Client: A tryptophan followed by two glycines stands out in one loop of my target, the tr-type G domain of chloroplast translation initiation factor IF-2 from Guillardia theta. I have a series of antibody Fv variants to ask about.

The target is: RRAPIVTILGHVDHGKTTLLDKIRQTQIAQKEAGGITQKIAAYKVNVQYKNENRNIVFLDTPGHEAFSNMRSRGINVTDIVILLVAADDGVKPQTIEAINAIKAAKLPIIVAINKIDKDQANIEKVQQELSKYELIPESWGGQTPMIPISASQGTNIDSLLELILLMADIENY

The starting design is: VH: QVQLVQSGAEVKKPGASVKVSCKAFGYYFKLYIIHWVRQAPGQGLEWVGWILPFLGLTNYAQKFQGRVTMTRDTSISTAYMELSRLRSDDTAVYYCARGGREGGALDIWGQGTMVTVSS VL: DIQMTQSPSSVSASVGDRVTIACRASESIGKRLNWYQQRPGKAPQLLIYAASKLQSGVPSRFSGSGSGTDFTLTINSLQPEDFATYYCQQFTRGYMTFGGGTKLEIK

Predicted structure:
């Protein structure tokens, strides 16, 4: 069993950098050297999960390049995609681009609805917008995992990491 | 084998509470919504509510709002439904069911728990 | 709440007959309509999901059709084990409702 390789996609300013920084601040993280990530920056993150230490590899690169470069070499480096959507801003052009790329790649997806700490946050509105792109949460009869988070405050970050590992167990990497 | 196993039959007096358990086997309990559906003798199916075990998020039918509480213990893969201030018309078989297909289709059902409310 | 109206409430039929059961939603639900069979004393079992998709292990004599507000369950060539009660069900925007049921009885 190897560490799942995770790519975070989303619209600019929806919190990708803040999320990666928060994960690095709260978990033991090491920058990956060499190997499959030599051309793309990556961080191996150690996570306590069900009384064992597990690793997750997060790719730190522009999302479109992570997909294009890795697939063109015949290696599917990305195992799971996190689609990041800010609760106070909703679905935006780069969100739509990410959705299309994820669908084309047929990759497992987790939707992280970020910035739930903001006064203007509206999780239901984001879910309604995402449903137009066939991303429907289980609470609405769909099959897309959706988790509200606040990267800046660290809310539900541990739950997001756990969900990644649960999906990795189902996929049996 | 994927299955849901419920606690045994209960007999209660009006005004009491009942807590029914639903233990999941053979699948990742945290990842699938659990619905509770009841059926009074000779009657149809009535939705009570759901719980999403991963987050503990719940939603209840308006009829039960304020009287029902759904919880779970993810360490033992078990969901619970507690119904308070019982009335004689709460007499029913209570089912838990997994929402395992698109459209919220209930693909795995527990065996049912008869709750009888009589004075 | 989305109301689910099921008709008929009961039907008498013989082995070998073709039976059609209707379900109507009070507003459009797309194809998010599911069908269940319940034999006496047993829990319901999923037959059809997403209006027309057959659940694993369900005989091909069962079929579903429809979208929007009007849906149909069809049973071709009834067998003795098909005498049961049938329910339609929807789940949208966090709320589930069932039809009132159709009892299929032997003639």
């Amino acid at each position: 069993r190897r560490a799942p390789i995770v790519t975070i996609l989303g619209h600019v300013d929806h919190g990708k950098t803040t999320l990666l920084d928060k994960i690095r601040q709260t978990q033991i993280a090491q920058k990956e050297a060499g190997g499959i990530t030599q051309k793309i920056a990556a961080y191996k993150v150690n996570v306590q999960y069900k009384n064992e230490n597990r690793n997750i590899v997060f790719l730190d690169t522009p999302g479109h390049e992570a997909f294009s470069n890795m697939r063109s070499r015949g290696i599917n480096v990305t195992d799971i995609v996190i689609l990041l959507v800010a609760a106070d801003d909703g679905v935006k052009p780069q969100t739509i681009e990410a959705i299309n790329a994820i669908k084309a790649a047929k990759l497992p997806i987790i939707v992280a609805i970020n910035k739930i700490d903001k006064d203007q946050a509206n999780i239901e509105k984001v879910q309604q917008e995402l449903s137009k792109y066939e991303l429907i949460p289980e609470s609405w009869g769909g099959q897309t995992p959706m988790i509200p988070i606040s990267a800046s405050q660290g809310t539900n970050i541990d739950s997001l990491l756990e969900l990644i590992l649960l999906m990795a167990d189902i996929e049996n990497y | 084998q994927v299955q849901l196993v419920q606690s045994g039959a209960e007999v209660k007096k009006p005004g009491a509470s009942v807590k029914v358990s639903c233990k999941a086997f053979g699948y990742y309990f945290k990842l699938y919504i659990i619905h509770w559906v009841r059926q009074a003798p000779g009657q149809g199916l009535e939705w009570v509510g759901w719980i999403l075990p991963f987050l503990g998020l719940t939603n209840y039918a308006q009829k039960f709002q304020g009287r029902v509480t759904m919880t779970r213990d993810t360490s033992i893969s078990t969901a619970y439904m507690e119904l308070s201030r019982l009335r004689s018309d709460d007499t029913a078989v209570y089912y838990c069911a997994r929402g395992g297909r698109e459209g919220g289709a209930l693909d795995i059902w527990g065996q049912g728990t008869m709750v009888t409310v009589s004075s | 709440d989305i109301q689910m109206t099921q008709s008929p409430s009961s039907v008498s039929a013989s082995v070998g007959d073709r039976v059609t059961i209707a379900c109507r939603a009070s507003e459009s639900i797309g194809k998010r309509l599911n069908w269940y069979q319940q034999r006496p004393g047993k829990a319901p079992q999923l037959l059809i999901y997403a209006a027309s998709k057959l659940q694993s292990g369900v005989p091909s004599r069962f079929s579903g059709s429809g979208s929007g507000t009007d849906f149909t369950l069809t049973i071709n060539s009834l067998q003795p084990e098909d005498f049961a009660t049938y329910y339609c069900q929807q789940f949208t925007r966090g709320y589930m409702t069932f039809g009132g049921g159709t009892k299929l009885e032997i003639k």

Consultant: That tryptophan is Trp140. I'll mark the antibody's heavy and light chain residues HC and LC, so unmarked residues belong to the target. Numbering runs sequentially along each chain, not by an antibody scheme. The structures and binding effects all come from a prediction model, so treat them as plausible estimates rather than measurements.

Client: What does HC Gly103 to Ala, in CDR-H3, do to the starting design?

Consultant: Predicted binding is weaker. The model cannot place the antibody reliably on the target with either residue, so no contacts explain the difference. The starting design remains the baseline, meaning the best so far, on which the next variant is built.

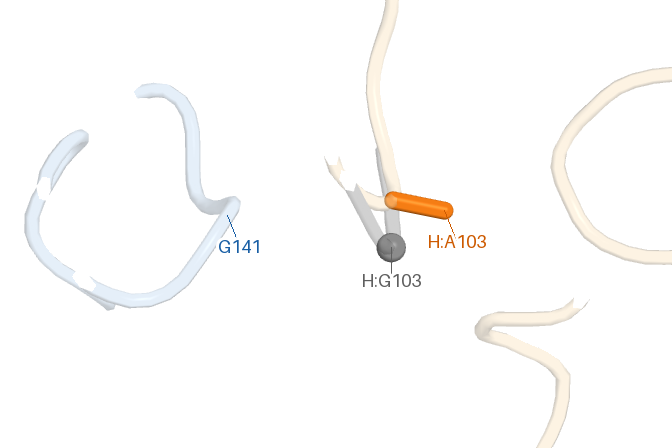
HC Gly103 to Ala is shown with target Gly141, with the old residue in gray, the new in orange and the target in blue. Throughout, dashed lines are the polar contacts of just the one model drawn; the description keeps to bonds found in a majority of the models.

Client: And LC Phe91 to Leu, in CDR-L3?

Consultant: Predicted binding is much stronger. Where Phe gives no dependable binding mode, Leu rests against Ser139, Trp140 and Gly141. Both side chains are hydrophobic, so the likely difference is shape: the smaller Leu may fit beside this loop where a rigid ring cannot. This variant becomes the baseline.

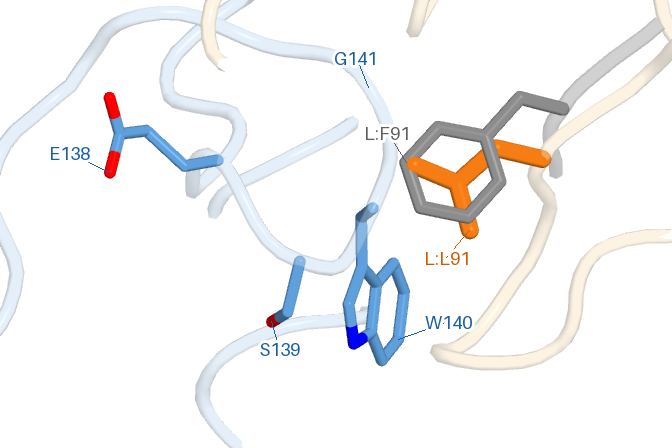
LC Phe91 to Leu is shown with target Glu138, Ser139, Trp140 and Gly141.

Client: How does HC Leu52 to Tyr, in CDR-H2, compare?

Consultant: It is predicted to be deleterious. Leu only grazes Glu138, and Tyr does no more. The larger ring gains no new contact and may be awkward to accommodate, although the contacts alone don't account for the loss. The baseline keeps Leu.

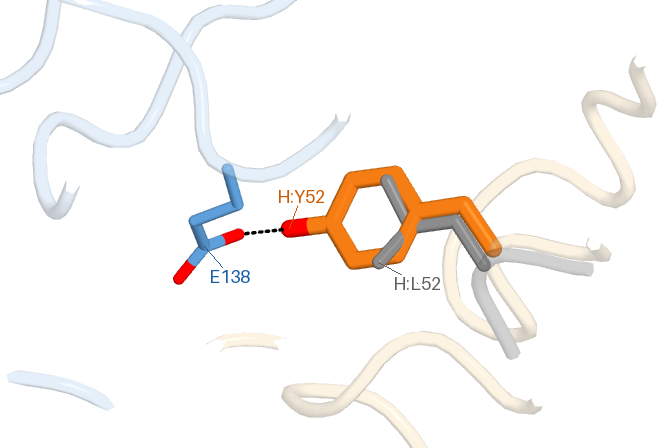
HC Leu52 to Tyr is shown with target Glu138.

Client: What about HC Phe54 to Leu, in the same loop?

Consultant: Predicted binding is far weaker. Phe lies against Ser159, Glu162, Leu163 and Leu166 along a target helix, and with Leu the antibody's placement becomes uncertain. In this baseline, the broad ring seems to anchor the antibody on that partly hydrophobic surface. The mutation is not kept.

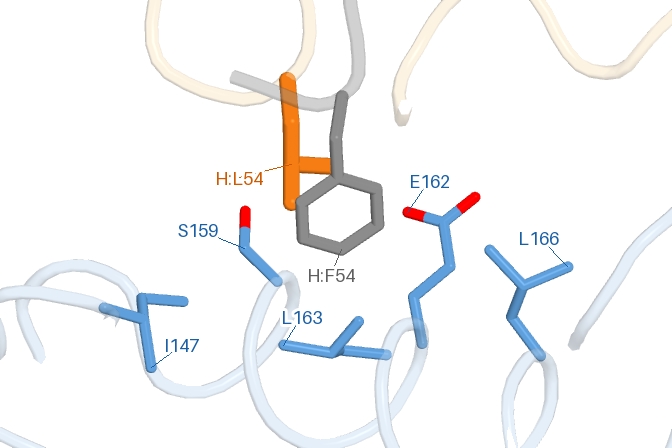
HC Phe54 to Leu is shown with target Ile147, Ser159, Glu162, Leu163 and Leu166.

Client: What does HC Gly103 to Ala do now that LC Leu91 is present?

Consultant: It is predicted to be strongly deleterious. The glycine's backbone forms a hydrogen bond with the backbone of Gly141, whereas the Ala variant has no reliable docking position. Glycine permits close approach and unusual backbone angles, which this version of the interface may need. The baseline is unchanged.

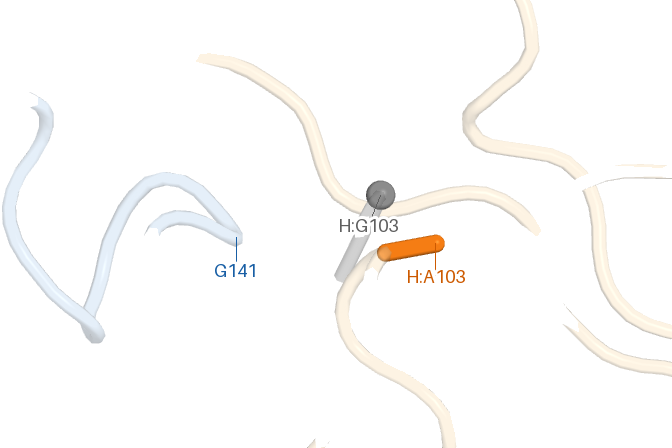
HC Gly103 to Ala is shown with target Gly141.

Client: And HC Leu31 to Val, in CDR-H1?

Consultant: Here predicted binding is much weaker. Leu meets Leu166 and Ile170, a hydrophobic patch on the helix, and with Val the model no longer settles on a complex. Val is also nonpolar, but it is shorter and branches next to the backbone, so it probably cannot cover the patch as Leu does. Leu stays.

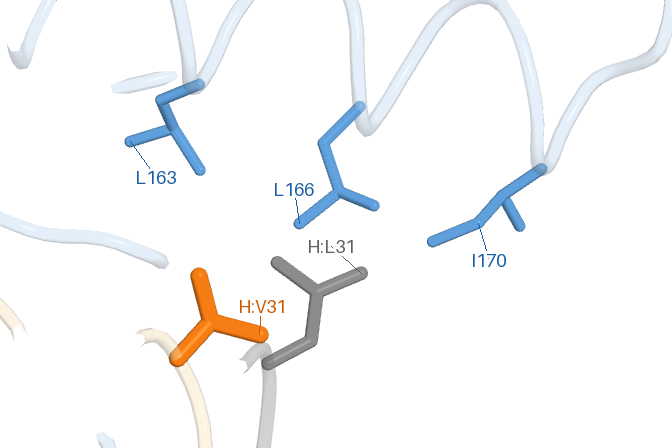
HC Leu31 to Val is shown with target Leu163, Leu166 and Ile170.

Client: What happens with HC Leu52 to Glu and HC Phe54 to Leu together?

Consultant: The pair is predicted to be highly beneficial, and both mutations enter the baseline. HC Leu52 brushes Glu138, while its Glu replacement has no consistent partner on the target. HC Leu54 only skims Ile147, Ser159, Glu162 and Leu163, in place of Phe's closer packing on the helix. The gains appear elsewhere: HC Tyr28 meets Leu166, HC Glu102 meets Gln143, and LC Arg32 meets Gly141.

Since HC Phe54 to Leu alone does badly on the same baseline, HC Glu52 makes the difference when HC Leu54 is present. There is no variant with Glu alone, so we cannot say whether it helps independently. Perhaps the pair lets the antibody sit differently, bringing other loops into contact.

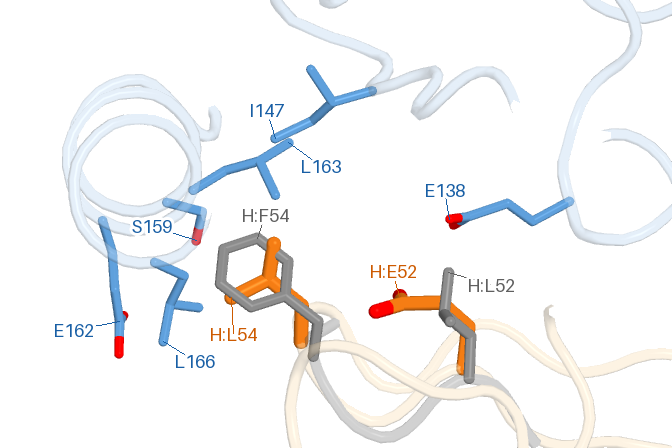
HC Leu52 to Glu and HC Phe54 to Leu are shown with target Glu138, Ile147, Ser159, Glu162, Leu163 and Leu166.

Client: How does HC Gly103 to Ala fare on this baseline?

Consultant: It is predicted to be neutral. Ala retains the backbone hydrogen bond to Gly141. HC Arg101 gains a salt bridge with Glu138, while HC Gly104 loses its own backbone bond to Gly141 and HC Leu31 loses its packing against Leu166. These changes may roughly cancel, and the baseline keeps Gly.

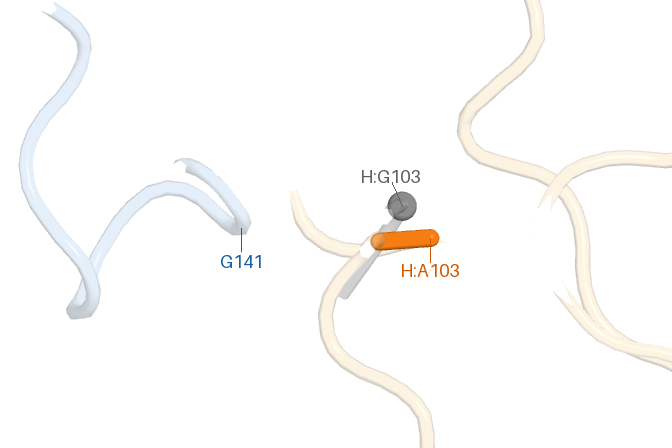
HC Gly103 to Ala is shown with target Gly141.

Client: What about HC Leu31 to Ile combined with HC Gly100 to Tyr, in CDR-H3?

Consultant: Predicted binding is far weaker, and neither is carried forward. Ile still reaches Ile170 but lacks Leu's contact with Leu166. HC Gly100 lightly touches Glu138 and Gly142, whereas Tyr finds no lasting contact. The salt bridge from HC Arg101 to Glu138 appears again, and the bond from HC Gly104 to Gly141 disappears. Poorer coverage of the helix or a bulky ring distorting CDR-H3 could be responsible, but this variant cannot separate them.

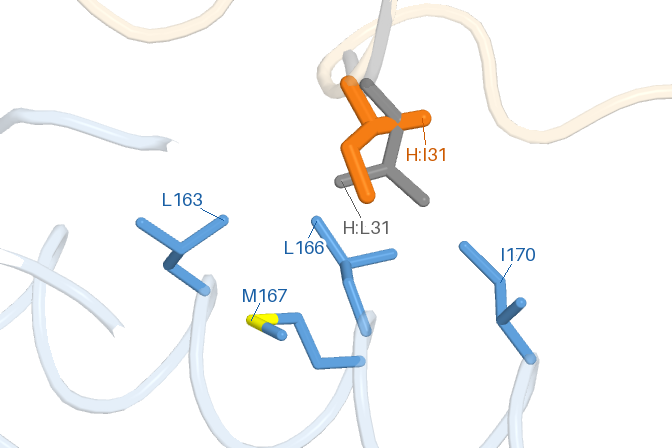
HC Leu31 to Ile is shown with target Leu163, Leu166, Met167 and Ile170.

Client: Back on the light chain, what does LC Leu91 to Lys do?

Consultant: That mutation is predicted to be severely deleterious. Leu's packing against Ser139, Trp140 and Gly141 gives way to a complex the model cannot define with confidence. A likely reason is the cost of taking a charged group out of water and placing it against the tryptophan loop. The baseline holds.

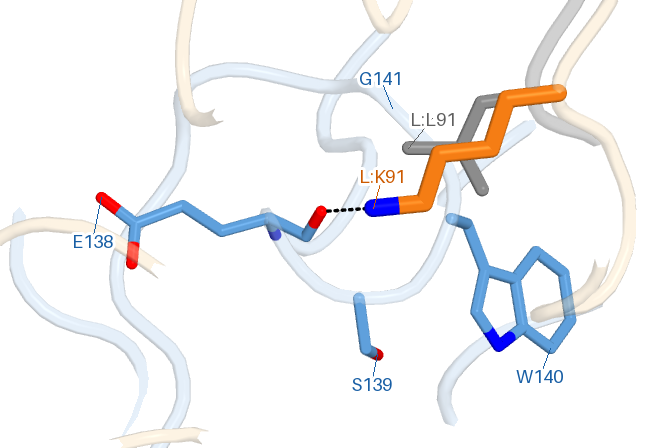
LC Leu91 to Lys is shown with target Glu138, Ser139, Trp140 and Gly141.

Client: And LC Leu91 to Gln?

Consultant: Predicted binding is weaker, though the drop is smaller than with Lys. Gln keeps the contacts with Trp140 and Gly141 but loses Ser139, and LC Arg32 no longer rests on Gly141. Taken with Phe and Lys, this suggests that the position prefers a medium-sized, nonpolar side chain. Leu remains in the baseline.

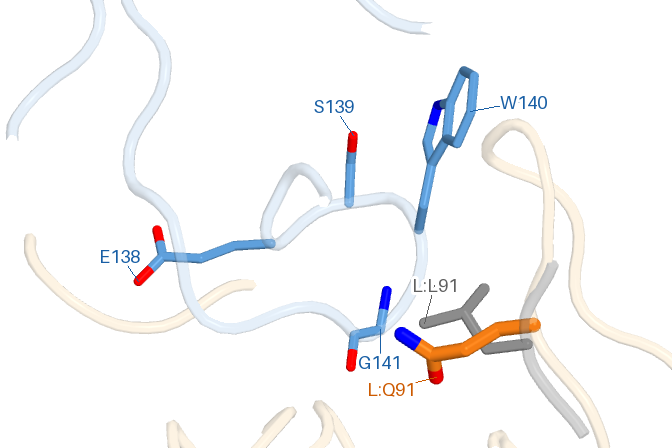
LC Leu91 to Gln is shown with target Glu138, Ser139, Trp140 and Gly141.

Client: How about LC Arg32 to Gln, in CDR-L1?

Consultant: It is predicted to be beneficial, and it joins the baseline. Arg simply lies against Gly141, while Gln forms a hydrogen bond to the backbone of Trp140. The shorter, neutral amide seems well placed to meet that backbone, apparently outweighing the loss of the contact between LC Leu91 and Ser139.

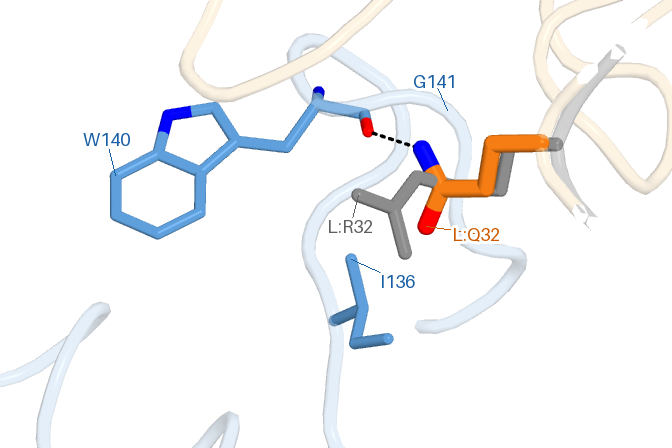
LC Arg32 to Gln is shown with target Ile136, Trp140 and Gly141.

Client: With LC Gln32 in place, what does HC Gly103 to Ala do?

Consultant: Predicted binding is essentially unchanged. The backbone bond to Gly141 survives, although HC Glu102 loses its contact with Gln143, and Gly is retained. Ala is thus tolerated in both baselines carrying HC Glu52 and HC Leu54, but costly in the earlier two, so its effect appears to depend on the surrounding interface.

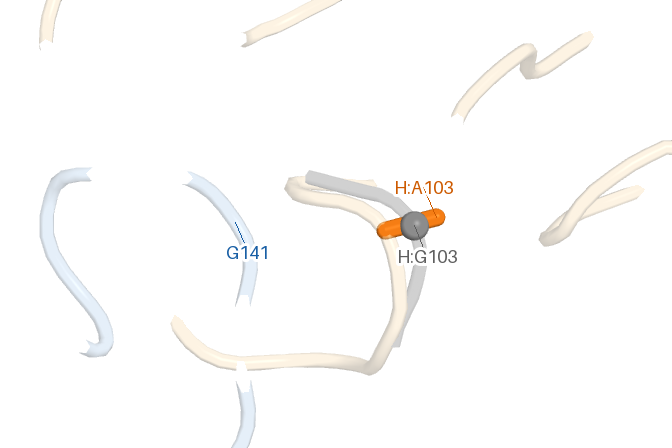
HC Gly103 to Ala is shown with target Gly141.

Client: And HC Trp50 to Gly, in CDR-H2, together with HC Gly103 to Leu?

Consultant: Predicted binding is much weaker, so neither is kept. In the baseline, HC Trp50 presses against Ser139 and HC Gly103 bonds to Gly141; the variant has no trustworthy binding mode. Removing the indole may leave a gap, and Leu may crowd the meeting of the two backbones. Either or both could explain the loss.

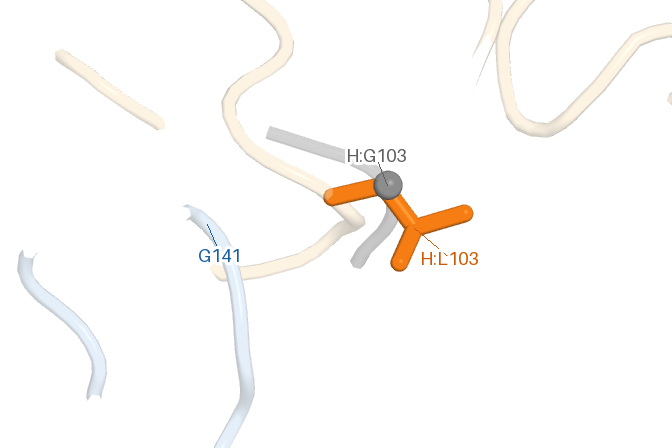
HC Gly103 to Leu is shown with target Gly141.

Client: Which design comes out best overall?

Consultant: The one carrying HC Leu52 to Glu, HC Phe54 to Leu, LC Arg32 to Gln and LC Phe91 to Leu. Its predicted binding is far stronger than the starting design's, and its interface is modelled with confidence.

Its sequence is: VH: QVQLVQSGAEVKKPGASVKVSCKAFGYYFKLYIIHWVRQAPGQGLEWVGWIEPLLGLTNYAQKFQGRVTMTRDTSISTAYMELSRLRSDDTAVYYCARGGREGGALDIWGQGTMVTVSS VL: DIQMTQSPSSVSASVGDRVTIACRASESIGKQLNWYQQRPGKAPQLLIYAASKLQSGVPSRFSGSGSGTDFTLTINSLQPEDFATYYCQQLTRGYMTFGGGTKLEIK

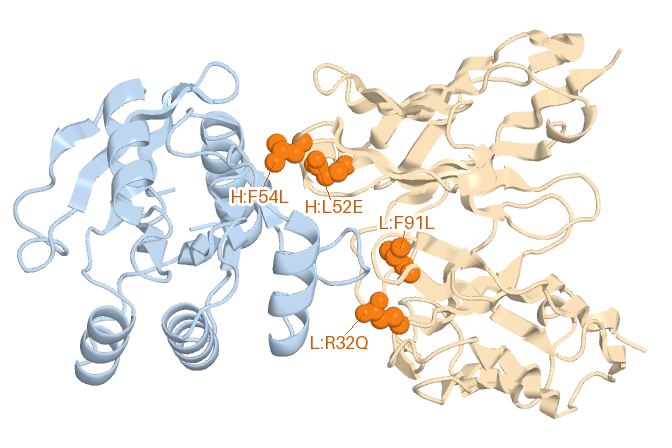
The whole final complex is shown with the target in pale blue, the antibody in pale orange and the side chains that differ from the start as orange spheres.

Client: So what does this target want from a binder?

Consultant: The predictions favor holding two surfaces at once. At the Trp140 loop, they favor a medium-sized hydrophobic side chain, LC Leu91, and an amide that can bond to the target backbone, LC Gln32. HC Gly103 and HC Gly104 bond backbone to backbone with Gly141. Around them, LC Arg93 lies against Trp140, HC Ile33 and HC Trp50 cover Ser139, and HC Glu102 meets Gln143, though no variant isolates these supporting side chains.

On the helix, they favor HC Leu31 spanning Leu166 and Ile170. In the final model, HC Tyr28 adds packing on Asp169 and Ile170, HC Lys30 forms a salt bridge with Glu162, and HC Leu55 covers nearby Ile147, Pro148 and Asn156. HC Leu54 sits on Leu163, but is favored only in company with HC Glu52.

The predictions argue against Phe, Lys or Gln in place of LC Leu91, Val in place of HC Leu31, and Tyr at HC position 52. Less certainly, because those mutations come in pairs, they discourage bulky replacements for HC Gly100 or HC Gly103, Ile for HC Leu31, and losing HC Trp50. At HC position 103, glycine is the safest choice across all the baselines.